Substitutions in a minibinder against a DUF1805 domain-containing protein from Bacillota

Target sequence: MVNIQPIKLRNGYVIGVEVNYPKTKLLSIMAPGVGYIMCGVLNINAMDILHGEREIIAARVTGVKNFSDLLNTEVREVTRKAAEIGIKPGMTGQTALEKMLESGGILNETCKKSG

Starting binder sequence: SFDKETVKDFAEFLKDEGLGKDFKDLLKKAFKNEEKTIEEIMEEYKDEFSVMLLVALKIEAIRGKISPDKTITYTDEELLDFMKALLEELEKES

In silico complex, binder last:
């Protein structure tokens, strides 16, 4: 079963993605057009290959069971591109996502467009 | 929600990134053995399907198709149907 849930952060919204595989749960939150934080079995290097080497911004969190945990738990590994925008191991998932939103994908479109 | 525009746009995205053949071959392999159950396919290809789903959602989000106040649920069958539709689109001459 796939569950897709919008999550409001202070500087925009992100998209929570949960997939319940038979033996594994994927748990990820995406800053659209920018990057992802993720938990579960996803290999961060596979994400780099799949998106090419350009501009993939990702961070991995471990030991979490839901979106709230993912936001509040420290990231463990980050891609090279995530590090280039200031995302570091030890940040919470929420802080990492906020930095992704600041760096440029959607750029606080709700704030600028007065949506 | 699964729709034909998303499948088509995802296929075009993959081709533009030079990944059309790789994903076509991946999906052909995933669905090659018709005796595999949905559960077996989902478990075997969970990493690849997860990444493909994230890319599809990125495409929908960029196009304004994901509402900030709308939760969406797909069944395992709906996810696999999306992946099969993507394969069919990739098999159209690239």

All structures and binding outcomes described here were predicted by computation, and none was measured.

1. Threonine in place of binder Leu54 was predicted to be highly detrimental to binding relative to the starting design, which served as the first template. The leucine, in helix 3, had rested against target Val17 and Tyr36, whereas the variant could not be placed reliably on the target. Threonine was probably too short and polar for this hydrophobic patch.

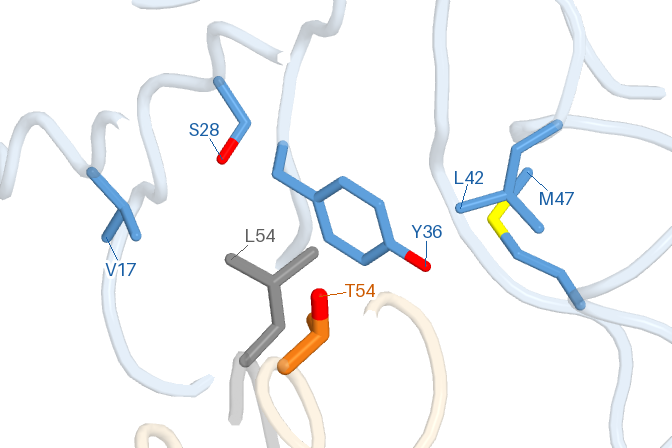
Threonine (orange, new) in place of binder Leu54 (gray, old), with target residues including Val17, Tyr36 and Met47 in blue. Here and below, any dashes link polar atoms that lie close in one sampled model; some don't hold up in repeat predictions, and the text doesn't count them.

2. With glycine in place of Glu17 and glutamate in place of Ile72, the binder showed a large loss in predicted affinity. Position 17, in helix 1, made no stable target contact in either form. In strand 1, Glu72 kept the backbone hydrogen bonding to target Ile4 but lost the isoleucine's packing against it, and binder Ser50 parted from target Leu26. Lost hydrophobic contact or a helix loosened by glycine could have been responsible.

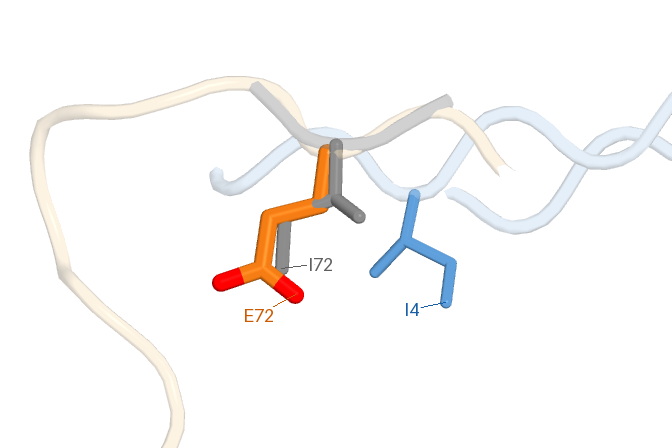
Glutamate in place of binder Ile72, with target Ile4.

3. Phenylalanine in place of binder Val51 was expected to weaken binding greatly. The ring retained the valine's contacts from helix 3 to target Met47 and Leu50 and also reached His51, but binder Leu54 lost contact with target Tyr36. The extra bulk may have kept the helix from seating closely.

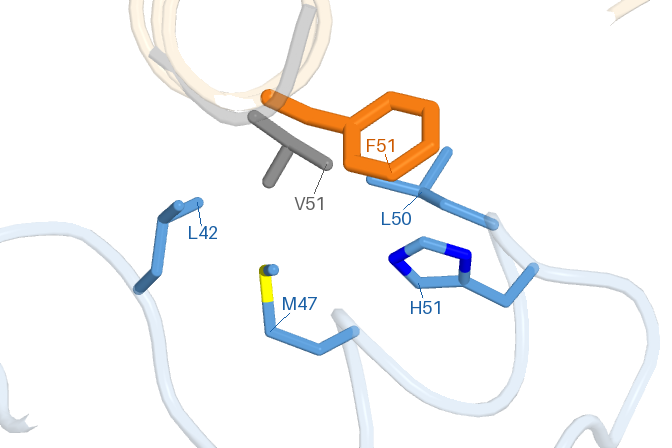
Phenylalanine in place of binder Val51, with target Met47, Leu50 and His51.

4. Given glutamine in place of Glu17 and leucine in place of Lys46, the binder was predicted to bind far less strongly. Lys46, in helix 3, had lain against target Tyr21 and Thr24, hydrogen bonding to the former through its backbone and the latter through its side chain. No dependable complex emerged. Because Glu17 had no lasting target contact, loss of the lysine was the likelier cause, although this round did not isolate it.

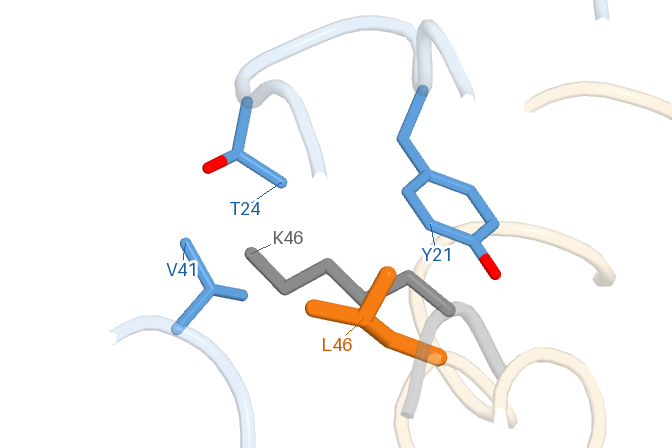
Leucine in place of binder Lys46, with target Tyr21, Thr24 and Val41.

5. When the binder carried lysine in place of Glu43 and phenylalanine in place of Thr73, its computed affinity fell sharply. Glu43, in helix 3, had touched target Pro22 and Lys23 and hydrogen bonded to the Lys23 backbone, while Thr73, in strand 1, had met target Met1. The variant's placement was uncertain. Charge reversal beside a target lysine was one plausible cause and the bulky ring another.

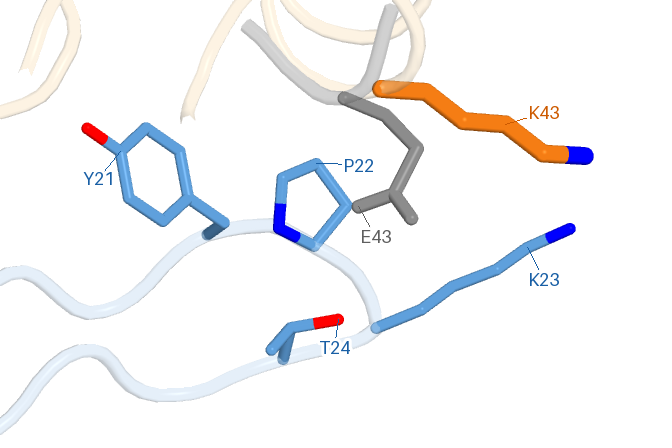
Lysine in place of binder Glu43, overlaid on the template's pose, with target Pro22 and Lys23.

6. Isoleucine in place of binder Asp47 was modelled as beneficial for binding. The aspartate, in helix 3, had only grazed target Val41 and Leu42, whereas isoleucine packed against both, suggesting that these aliphatic residues preferred a nonpolar partner. Binder Leu53 and Leu54 gained contact with target Val17 and Met47, respectively, and binder Lys58 formed a hydrogen bond to target His51, although binder Ser50 left target Leu26. This variant became the template.

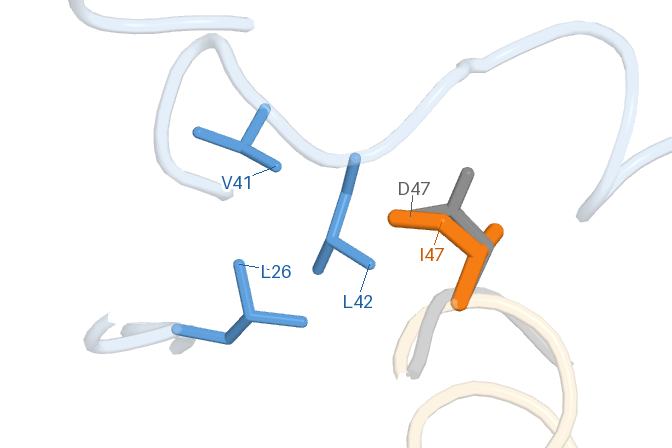
Isoleucine in place of binder Asp47, with target Leu26, Val41 and Leu42.

7. Serine in place of binder Lys46 brought a large loss in predicted affinity relative to the new template. No well-defined binding arrangement was found. Although serine can form hydrogen bonds, it was presumably too short to reach target Thr24 or to lie along Tyr21 as the lysine had.

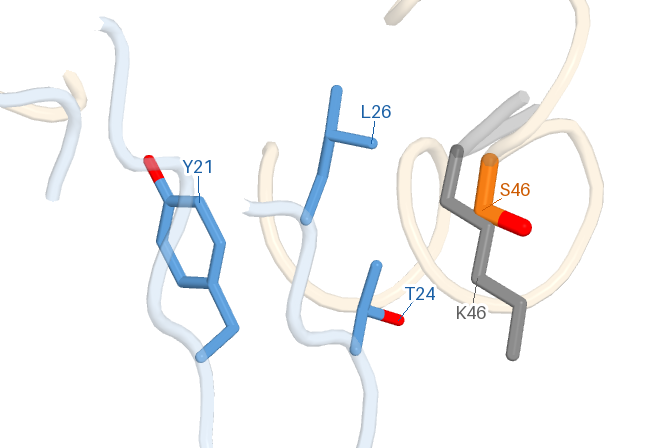
Serine in place of binder Lys46, with target Tyr21, Thr24 and Leu26.

8. The prediction for leucine in place of binder Lys46, now on its own, was that it greatly weakened binding. The complex was again poorly defined, so the Glu17 substitution of round 4 was not needed for such a loss. Leucine offered hydrocarbon surface but no side-chain donor for target Thr24, which suggested that packing alone was insufficient here.

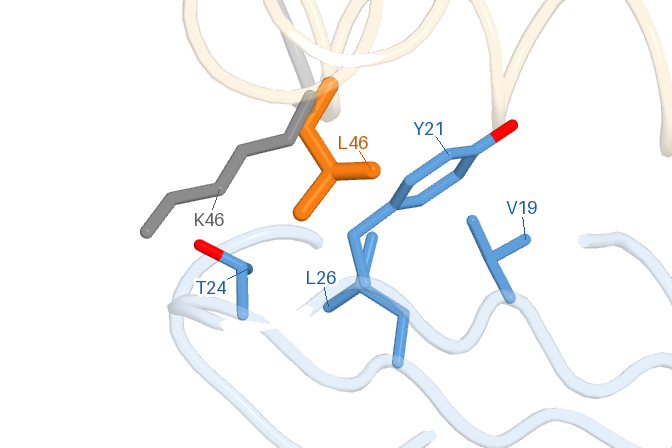
Leucine in place of binder Lys46, with target Val19, Tyr21 and Thr24.

9. With threonine in place of both Leu54 and Val55, the binder was expected to bind much less strongly. In the template, Leu54 sat among target Val17, Ser28, Tyr36 and Met47, and its helix 3 neighbour Val55 touched target Leu50. As in round 1, the variant had no reliable placement. Hydroxyl groups seemed ill suited to this largely nonpolar surface, though the share due to position 55 remained unknown.

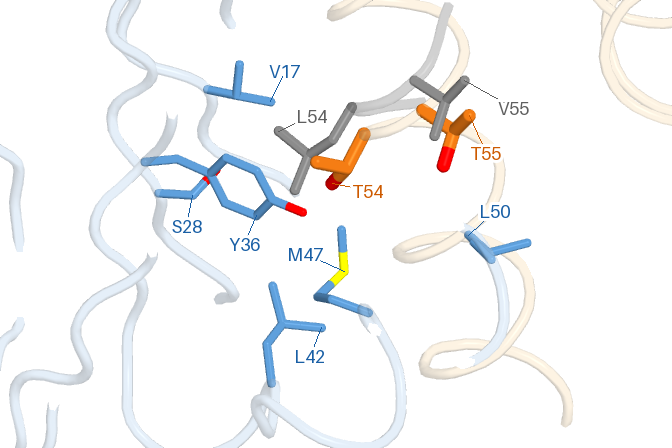
Threonine in place of binder Leu54 and Val55, with target Val17, Tyr36, Met47 and Leu50.

10. Once the binder carried leucine in place of Lys58 and arginine in place of Lys70, its predicted affinity dropped steeply. Lys58, in helix 3, had touched and hydrogen bonded to target His51, whereas Lys70, in a loop, had only brushed target Ile4 and Pro6. The variant's binding mode was unresolved. Removal of the polar group at position 58 was the more obvious suspect, but the substitutions were not separated.

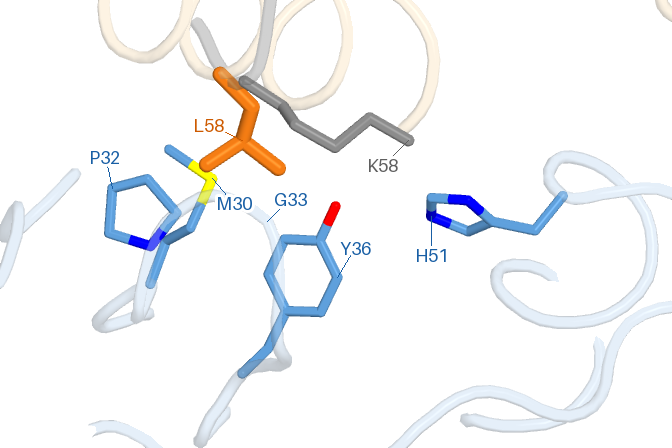
Leucine in place of binder Lys58, overlaid on the template's pose, with target Met30, Tyr36 and His51.

11. Isoleucine in place of binder Thr71 was computed to be strongly detrimental to binding. The threonine, in the loop before strand 1, had rested on target Gln5, while isoleucine made only marginal contact with target Ile4. This small change in contacts did not explain so large an effect.

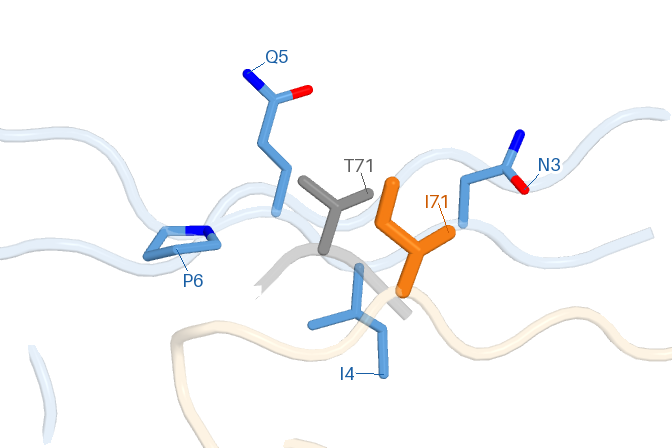
Isoleucine in place of binder Thr71, with target Ile4 and Gln5.

12. After receiving tyrosine in place of Glu43 and arginine in place of Val55, the binder showed a large loss in modelled affinity. Tyr43 still touched target Pro22 but lost the packing and hydrogen bond with Lys23. Arg55 exchanged packing on target Leu50 for a hydrogen bond to the His51 backbone. Binder Leu19 and Leu53 also left target Leu50 and Val17, and binder Lys46 lost its bond to target Thr24. The new bond apparently could not offset these combined losses.

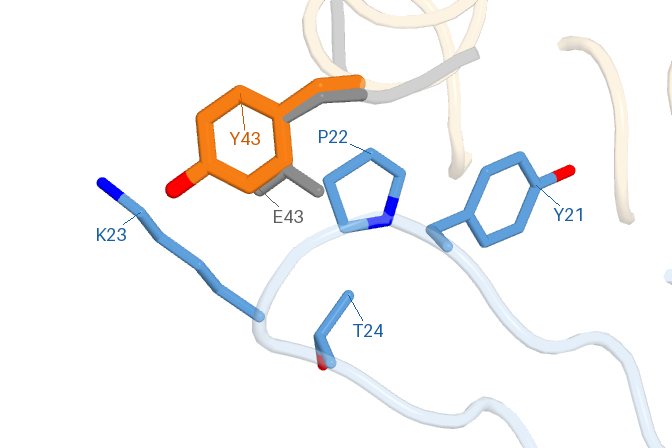
Tyrosine in place of binder Glu43, with target Pro22, Lys23 and Thr24.

13. Tryptophan in place of binder Phe49, together with arginine in place of Leu57, was predicted to weaken binding severely. Within helix 3, Phe49 had scarcely reached target Tyr21, while Leu57 had packed against target Ile4 and Val17. No trustworthy complex was obtained. A charge on that hydrophobic patch was probably costly, although the larger ring may have contributed.

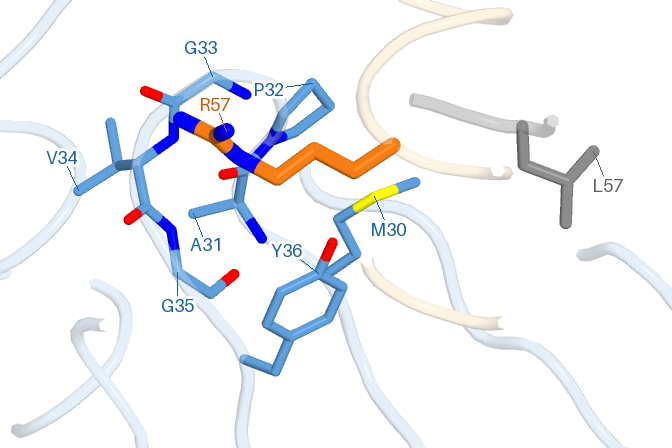
Arginine in place of binder Leu57, overlaid on the template's pose, with target Met30 through Tyr36.

14. Bearing aspartate in place of Glu39 and arginine in place of Lys46, the binder was computed to bind far less strongly. Both helix 3 substitutions conserved charge, and Asp39 still met target Pro22. Arg46 kept its backbone bond to target Tyr21 and its packing on Tyr21 and Thr24, but lost the Thr24 hydrogen bond, while binder Leu53 left target Val17. This fitted a specific need for lysine without excluding an effect of Asp39.

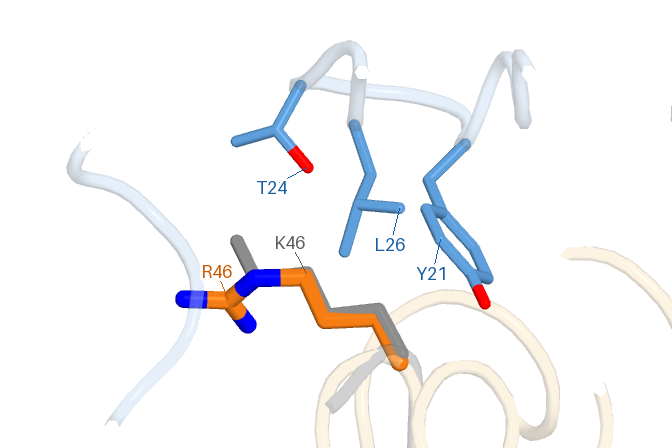
Arginine in place of binder Lys46, with target Tyr21, Thr24 and Leu26.

15. When the binder carried leucine in place of Met42 and aspartate in place of Lys58, its predicted affinity rose. Binder Leu42, in helix 3, preserved the contact with target Tyr21. Asp58 gave up target His51, instead touching Met30 and hydrogen bonding to Tyr36 and the Gly33 backbone, donors well suited to a carboxylate. Binder Val51 gained target Ala46, while binder Leu53 and Leu54 lost target Val17 and Tyr36, respectively. Both substitutions entered the template, and this round could not apportion the gain.

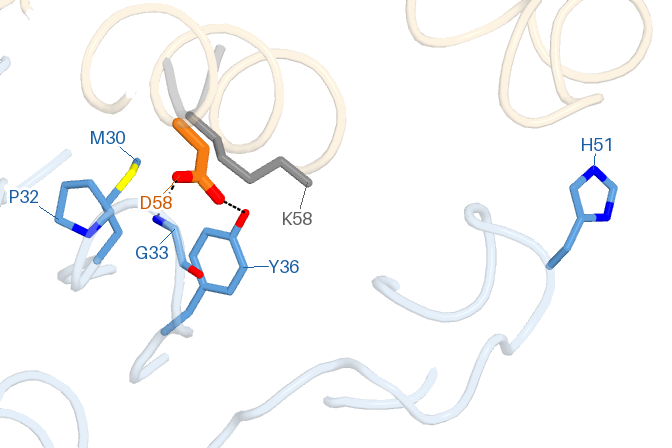
Aspartate in place of binder Lys58, with target Met30, Gly33, Tyr36 and His51.

16. Valine in place of binder Ile62, with isoleucine in place of Asp76, was predicted to be beneficial for binding. Position 62, in helix 3, shifted from target Gly33 and Cys111 to Pro32. Position 76, in helix 4, traded a hydrogen bond to the target Met1 backbone for packing on Asn20 and Tyr21. Binder Leu42 and Leu79 gained target Pro22 and Tyr21, respectively, while binder Glu43 lost target Pro22 and its bonds to Lys23 and Thr24. Better burial of target Tyr21 may have outweighed the losses, although neither substitution was tested alone. Both were carried forward.

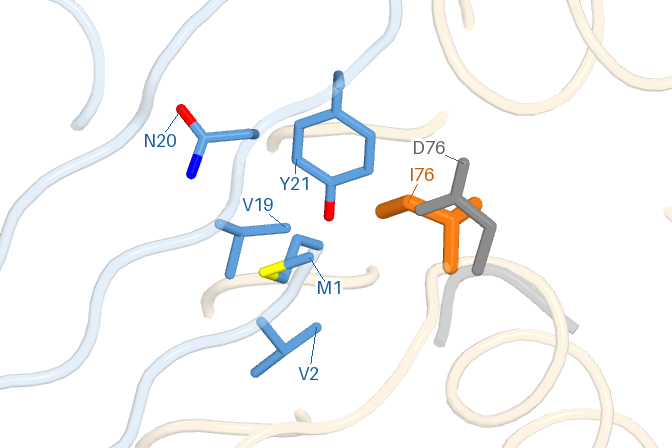
Isoleucine in place of binder Asp76, with target Met1, Asn20 and Tyr21.

17. With lysine in place of Asp58, the binder showed a loss in predicted affinity relative to the template. Lysine only skimmed target Met30, Gly33 and Tyr36, forfeiting the aspartate's packing and hydrogen bonds, and binder Val62 left target Pro32. Renewed contacts from binder Glu43 to target Pro22 and Lys23, and from binder Leu53 to target Val17, evidently did not compensate. This single reversal supported a contribution from Asp58 itself, which was retained.

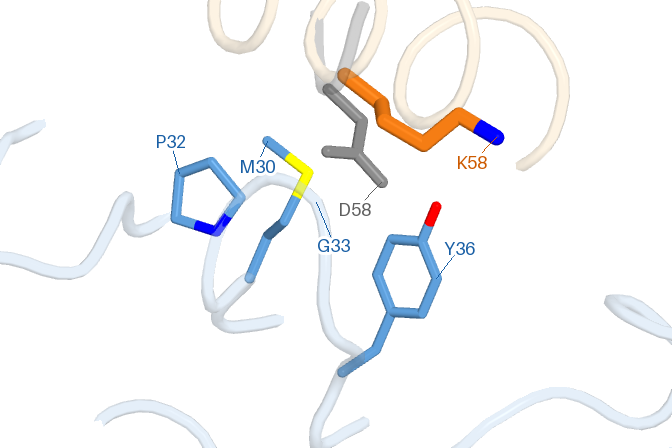
Lysine in place of binder Asp58, with target Met30, Gly33 and Tyr36.

The best design was that of round 16, which differed from the start by Leu42, Ile47, Asp58, Val62 and Ile76. It was predicted to bind far better than the starting binder, and its interface was modelled with confidence.

Final binder sequence: SFDKETVKDFAEFLKDEGLGKDFKDLLKKAFKNEEKTIEEILEEYKIEFSVMLLVALDIEAVRGKISPDKTITYTIEELLDFMKALLEELEKES

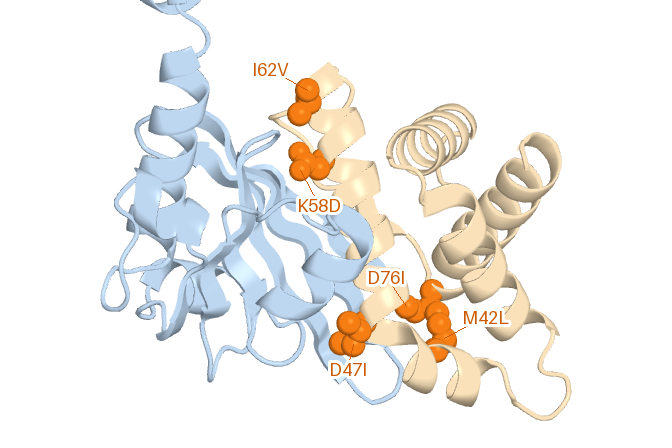
The final complex, with the target in pale blue, the binder in pale orange and the substituted side chains as orange spheres.

Overall, the predictions favored an aliphatic face on binder helix 3: Ile47 against target Val41 and Leu42, Val51 and Val55 against target Leu50, Leu54 against target Val17, Tyr36 and Met47, and Leu57 against target Ile4 and Val17. They also favored specific polar residues along that helix, with Lys46 bonding to target Thr24 and Asp58 to target Gly33 and Tyr36. Outside it, binder Ile72 and Tyr74 paired with the backbone of target Ile4 and Val2, binder Thr71 was preferred to isoleucine, and nonpolar Ile76 and Leu79 of the binder covered target Tyr21.

The predictions disfavored replacing binder Lys46, an aromatic ring at position 51, threonine at 54 and aspartate at 47. Polar or charged residues at binder positions 55, 57 and 72, leucine at 58, and lysine or tyrosine at 43 also appeared best avoided, although that evidence came only from paired substitutions.